Engineer: The target is a YybH family protein from Micrococcales, or possibly one domain of it: MASRQRRREIKEHTPAARALADLIGATNTHDFDMVSPLLAPDVVYHFTDETVRGRAAAREYFERTWHTVRDEEYGIEDVEWLVSSEATAVASYRFVWRGIIDGLPRSGSGRATNVFVRAAENRWLLAHEHLSPEPGAT

The starting design is a 66-residue minibinder: DLYREVRKLLRRMRRAAERMRDEEEREQVERRRDALEYVTETSDDYELLEELYRVNRGYLREVESQ

Where does it sit?

Analyst: Its second and third helices, and the loop between them, face a mostly helical stretch of the target from Arg18 to Leu38, flanked by Arg70 and Arg123. All structures and outcomes here are model predictions, not experimental findings. Each mutant is compared with the parent, the best design so far.

Engineer: The binder's Gln28, in helix 2, hydrogen-bonds to the backbone of target Thr29. Does Q28M compromise binding?

Analyst: Yes, severely, by prediction. The mutant has no reliable placement. Methionine cannot replace the amide's hydrogen bonding, which may be why.

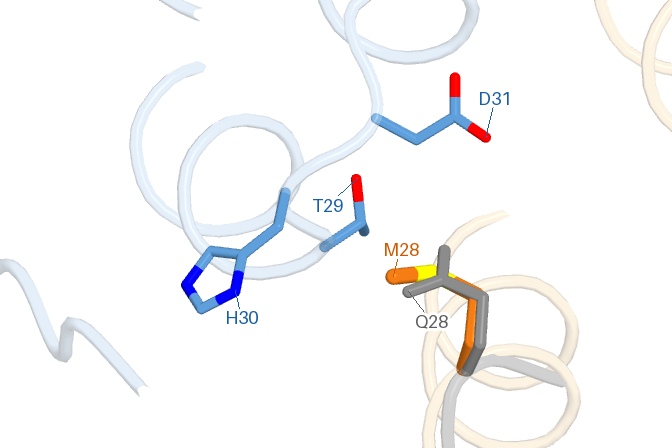
Q28M near target Thr29, His30 and Asp31, with the old side chain gray, the new one orange and target residues blue. The close-ups each come from a single predicted structure, whose polar contacts are dashed; the description keeps to bonds found in a majority of the models.

Engineer: The binder's loop residue Asp45 lies against target Arg123 in a salt bridge. True or false: D45Y would boost affinity.

Analyst: False; predicted affinity drops sharply, and the docking becomes uncertain. Losing the negative charge beside that arginine is a likely cause.

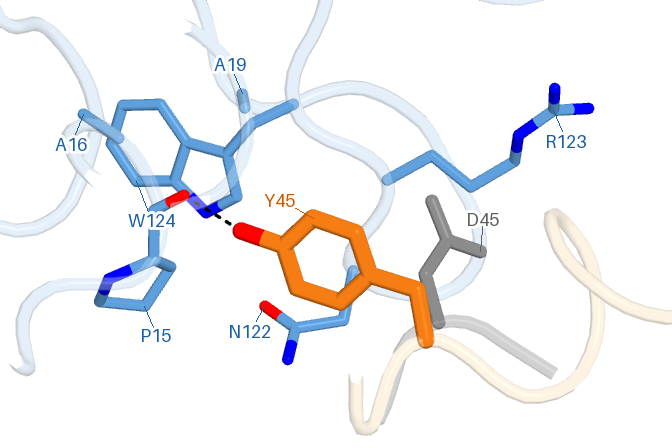
D45Y with target Asn122, Arg123 and Trp124.

Engineer: Y38K replaces a helix 2 tyrosine touching target Ala21, and D45W replaces that same aspartate. Would this mutant outcompete the parent?

Analyst: No, it is predicted to lose, with no dependable binding geometry. It gives up both an aromatic contact and a charge pair, so either mutation could be responsible.

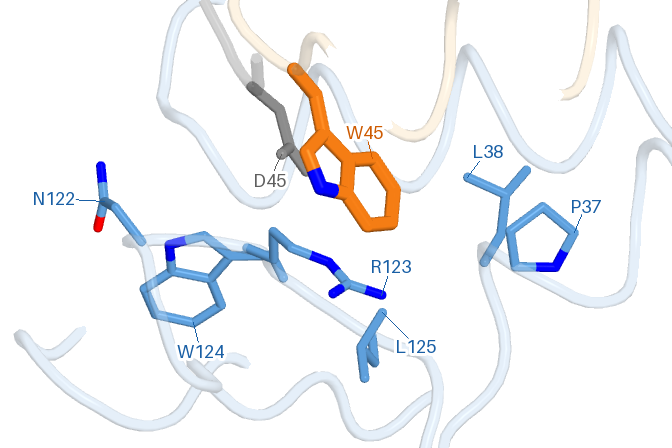
D45W with target Pro37, Leu38 and Asn122 through Leu125.

Engineer: Consider a smaller residue there, D45S, plus N56V in helix 3, where Asn56 only grazes target Met34. Worth it?

Analyst: Probably not; binding is predicted to fall steeply, and the placement is unresolved. Large and small replacements for Asp45 have now fared poorly, suggesting its charge matters, though N56V may contribute.

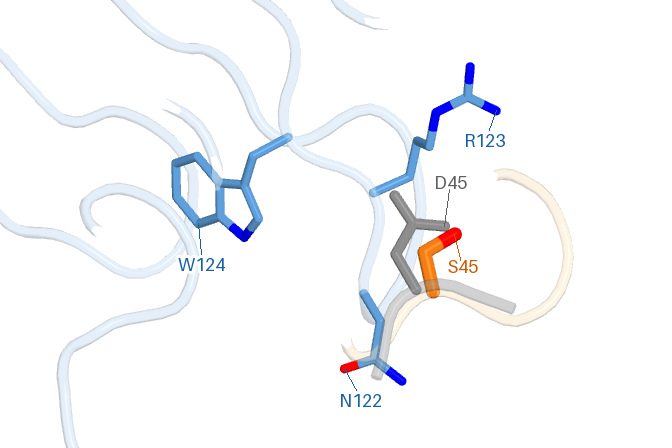
D45S, laid onto the parent's pose, with target Asn122, Arg123 and Trp124.

Engineer: In binder helix 2, Arg32 pairs with target Asp31 and Asp33 and touches Met34, while Thr42 brushes target Arg18 and Asp22. Do R32K and T42N together compromise binding?

Analyst: No, they bring a large predicted improvement, and this becomes the parent. Lys32 keeps the Asp31 bridge and meets Thr29, while Asn42 makes a backbone hydrogen bond to Arg18. The binder's Arg31 loses its bond to the Thr29 backbone. The new Arg18 link may anchor the helix end, but this mutant cannot separate the two mutations.

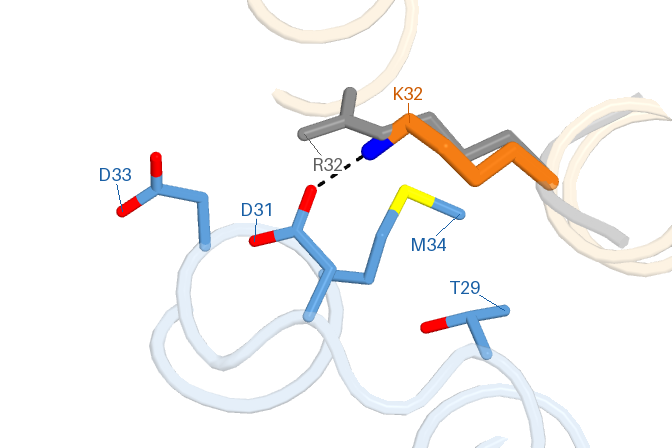
R32K with target Thr29, Asp31, Asp33 and Met34.

Engineer: The binder's Asn56 still only skims target Met34. True or false: N56Q would boost affinity.

Analyst: False; computed affinity goes far down, with no trustworthy pose. So faint a contact doesn't explain why one extra methylene costs so much.

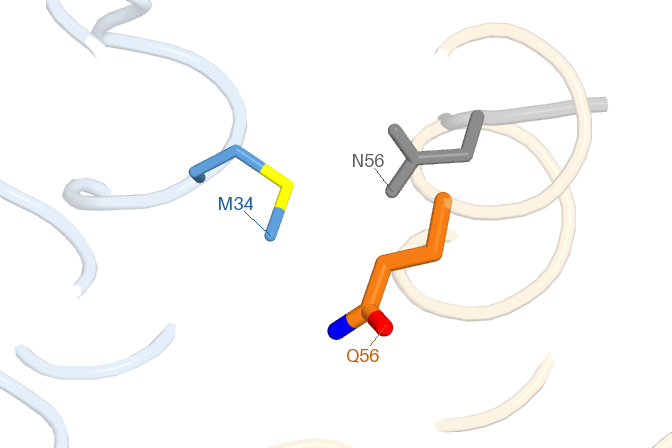
N56Q with target Met34.

Engineer: The binder's Arg31 now hydrogen-bonds to the backbone of target Asn28 and leans on Thr29. Would R31L, with N56G at that faint Met34 contact, outcompete the parent?

Analyst: No, it is predicted to lose badly, and the complex is ill-defined. Leucine's side chain cannot make that bond, and glycine tends to loosen helices. Either might be at fault.

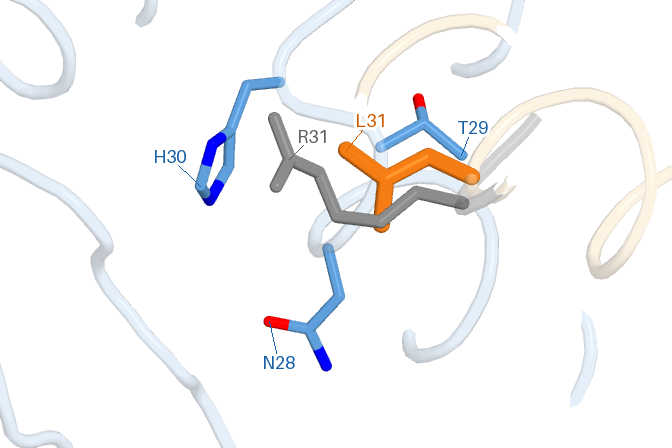
R31L, laid onto the parent's pose, with target Asn28, Thr29 and His30.

Engineer: Ala35, in binder helix 2, just reaches target Gly25, Thr29 and Met34. Is A35F worth it?

Analyst: Probably, yes. A gain in binding is predicted, and the mutation is carried forward. The ring settles against target Asp22, Gly25, Ala26, Thr29 and Met34, plausibly filling room left by glycine's lack of a side chain. The binder's Glu47 also lies closer against Arg123, while its Lys32, Tyr38 and Val39 give up some packing.

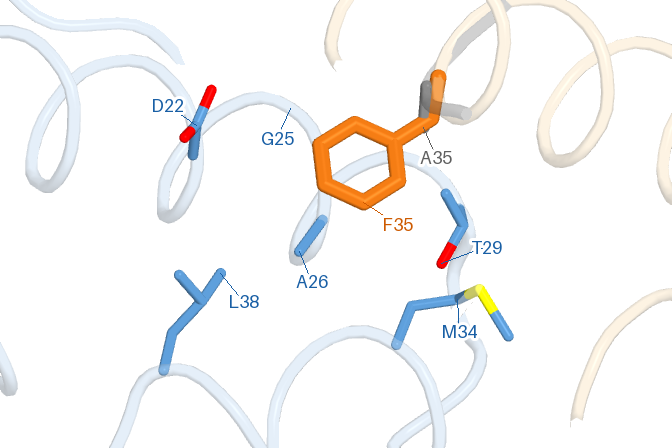
A35F with target Asp22, Gly25, Ala26, Thr29, Met34 and Leu38.

Engineer: Glu51, in binder helix 3, rests against target Pro37. Does E51F compromise binding?

Analyst: Yes, heavily, in the prediction. Phenylalanine still touches Pro37, so that contact is not enough. Glu51 paired with target Arg123 in the starting design, and an acid may suit that neighborhood better.

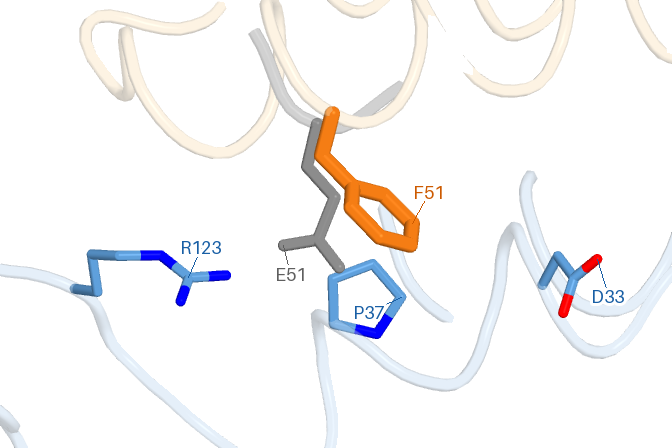
E51F with target Asp33, Pro37 and Arg123.

Engineer: Q28Y replaces the glutamine bonded to the target's Thr29 backbone, and F35S removes the ring over Gly25. True or false: together they would boost affinity.

Analyst: False; predicted affinity stays about level, and the parent stays. Ser35 makes only glancing contact, but Tyr28 lies against target Asp31 and hydrogen-bonds to it. The binder's Lys32 and Tyr38 regain packing, while its Val55 and Asn56 leave Met34. Gains may offset losses, and tyrosine, unlike methionine, keeps a polar group at position 28.

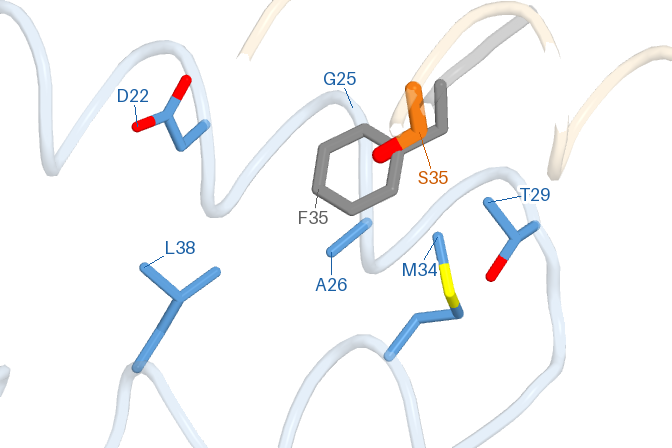
F35S with target Asp22, Gly25, Ala26, Thr29 and Met34.

Engineer: Leu52, in binder helix 3, sits against target Met34. Would the L52I mutant outcompete the parent?

Analyst: No, it is expected to lose. Isoleucine still meets Met34, and the binder's Arg31 gains a salt bridge to target Glu73, but Glu47 loses its packing with Arg123. Branching nearer the backbone may shift helix 3.

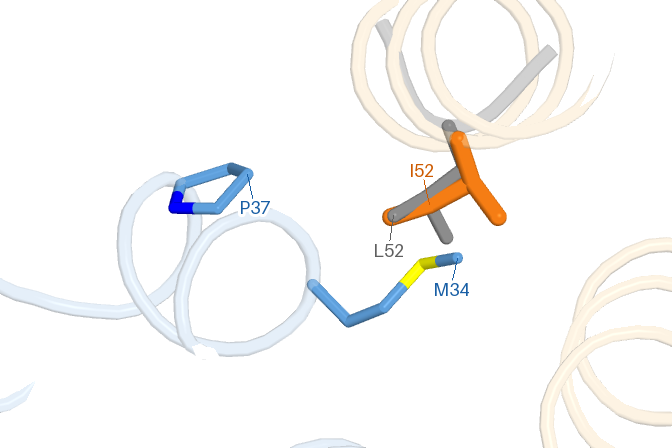
L52I with target Met34 and Pro37.

Engineer: Glu24, in binder helix 2, forms a salt bridge with target Arg70. Is E24D worth it?

Analyst: Not for binding; little change is expected, so Glu24 stays. The shorter acid holds no lasting contact, while the binder's Arg31 pairs with target Glu73. The Arg70 bridge seems dispensable, or the new pair compensates.

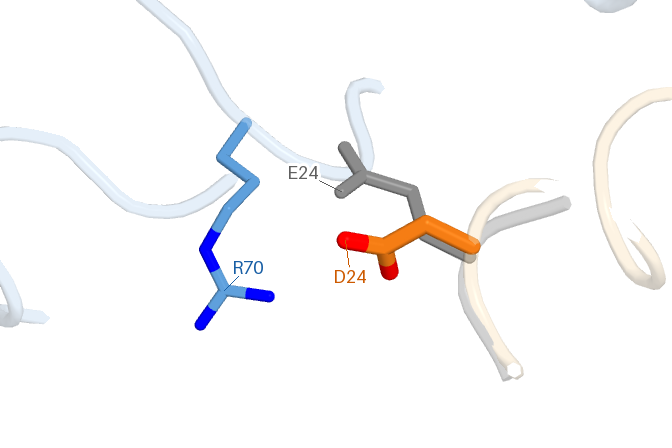
E24D with target Arg70.

Engineer: The binder's Phe35 covers the target patch around Gly25 and Met34. Does F35I compromise binding?

Analyst: Yes, greatly, by prediction, and no convincing pose emerges. Alanine and serine could both be accommodated, so lost ring contact is unlikely to be the whole story. A bulky branch beside the backbone may fit poorly against the target helix.

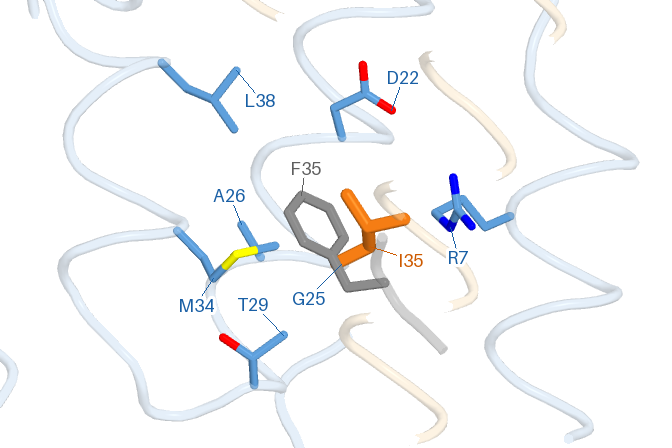
F35I with target Asp22, Gly25, Ala26, Thr29 and Met34.

Engineer: The binder's loop residue Ser43 lightly touches target Arg18 and Asp22. True or false: S43H would boost affinity.

Analyst: False; modelled affinity goes down. Histidine presses against both and hydrogen-bonds to Asp22, yet the binder's Glu47 loses its packing with Arg123. The extra bulk may nudge the loop and helix 3 out of place.

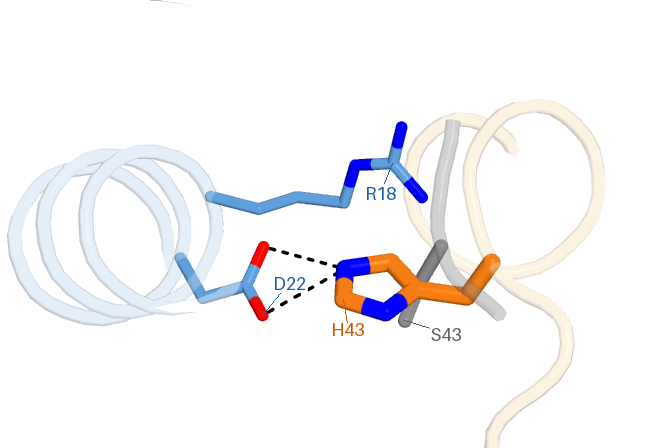
S43H with target Arg18 and Asp22.

Engineer: F35Y adds a hydroxyl to the ring over target Gly25, and D44E lengthens a loop acid touching target Asn122. Would this mutant outcompete the parent?

Analyst: Plausibly not; they look evenly matched in the prediction, so the parent is kept. Tyr35 preserves the ring's contacts and adds a hydrogen bond to the Asp22 backbone, while Glu44 hardly reaches Asn122. The effects may cancel, or both may be small.

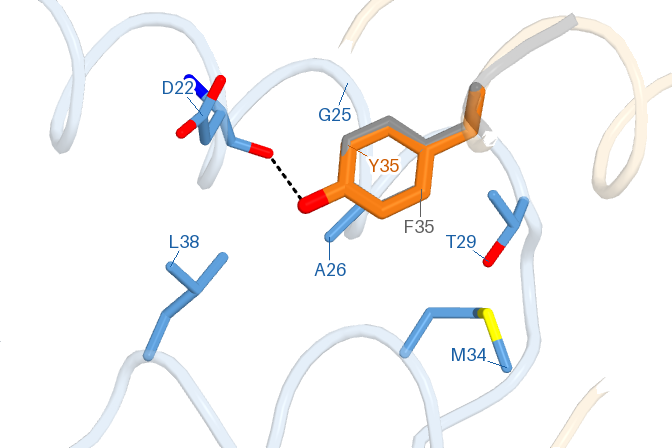
F35Y with target Asp22, Gly25, Ala26, Thr29 and Met34.

Engineer: The binder's Arg31 bonds to the target's Asn28 backbone and touches Thr29 and His30. Its Leu48, in helix 3, contacts target Pro37 and Leu38. Are R31Q and L48I together worth it?

Analyst: Probably not; predicted binding falls a long way, and the placement is unreliable. Glutamine lacks arginine's reach and charge, and isoleucine reshapes a hydrophobic contact. Either could account for it.

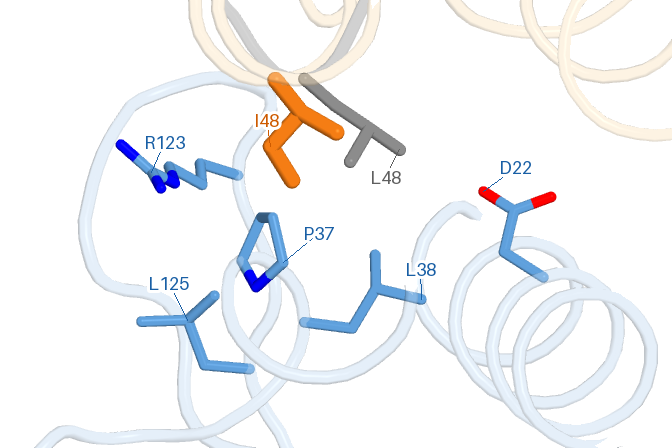
L48I with target Pro37, Leu38 and Arg123.

Engineer: The binder's Lys32 lies against target Asp31 in a salt bridge. Does K32R compromise binding?

Analyst: No, it's a predicted improvement, and it is kept. Arginine bridges both Asp31 and Asp33 and touches Met34, probably because its broad guanidinium can span the acids. The binder's Gln28 gains a hydrogen bond to Asp31, though its Leu48 leaves Pro37 and its Val55 leaves Asp33. This reversal suggests T42N drove the earlier paired gain, although T42N is never tested alone.

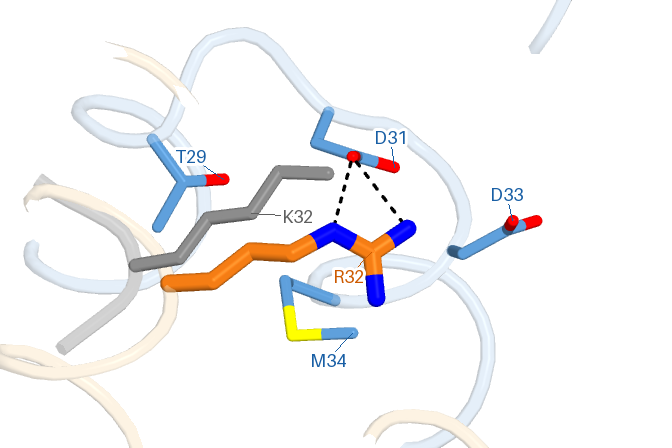
K32R with target Thr29, Asp31, Asp33 and Met34.

Engineer: Which design is best overall?

Analyst: That last mutant: DLYREVRKLLRRMRRAAERMRDEEEREQVERRRDFLEYVTENSDDYELLEELYRVNRGYLREVESQ

It differs from the start only by A35F and T42N. It is predicted to bind far better, with a confidently modelled interface.

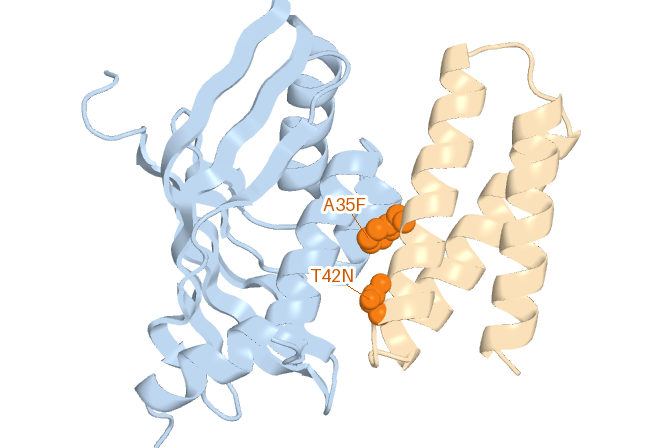
The final complex, with the target pale blue, the binder pale orange and side chains that differ from the start as orange spheres.

Engineer: What does this target want from a binder?

Analyst: On binder helix 2, the predictions favor an aromatic ring at 35 over target Gly25, arginine at 32 between target Asp31 and Asp33, and a hydrogen-bonding side chain at 28. They also support Asn42 by target Arg18 and Arg31 by target Thr29, though the evidence for both comes from paired mutations.

On the loop and helix 3, they favor acids at 45, 47 and 51 around target Arg123, with leucines at 48 and 52 against target Leu38 and Met34. Position 47 is untested, and 48 is changed only in a pair.

They argue against removing the acid at 45 or 51, putting methionine at 28 or isoleucine at 35 or 52, swapping Ser43 for histidine, and replacing Asn56, whose sensitivity remains unexplained.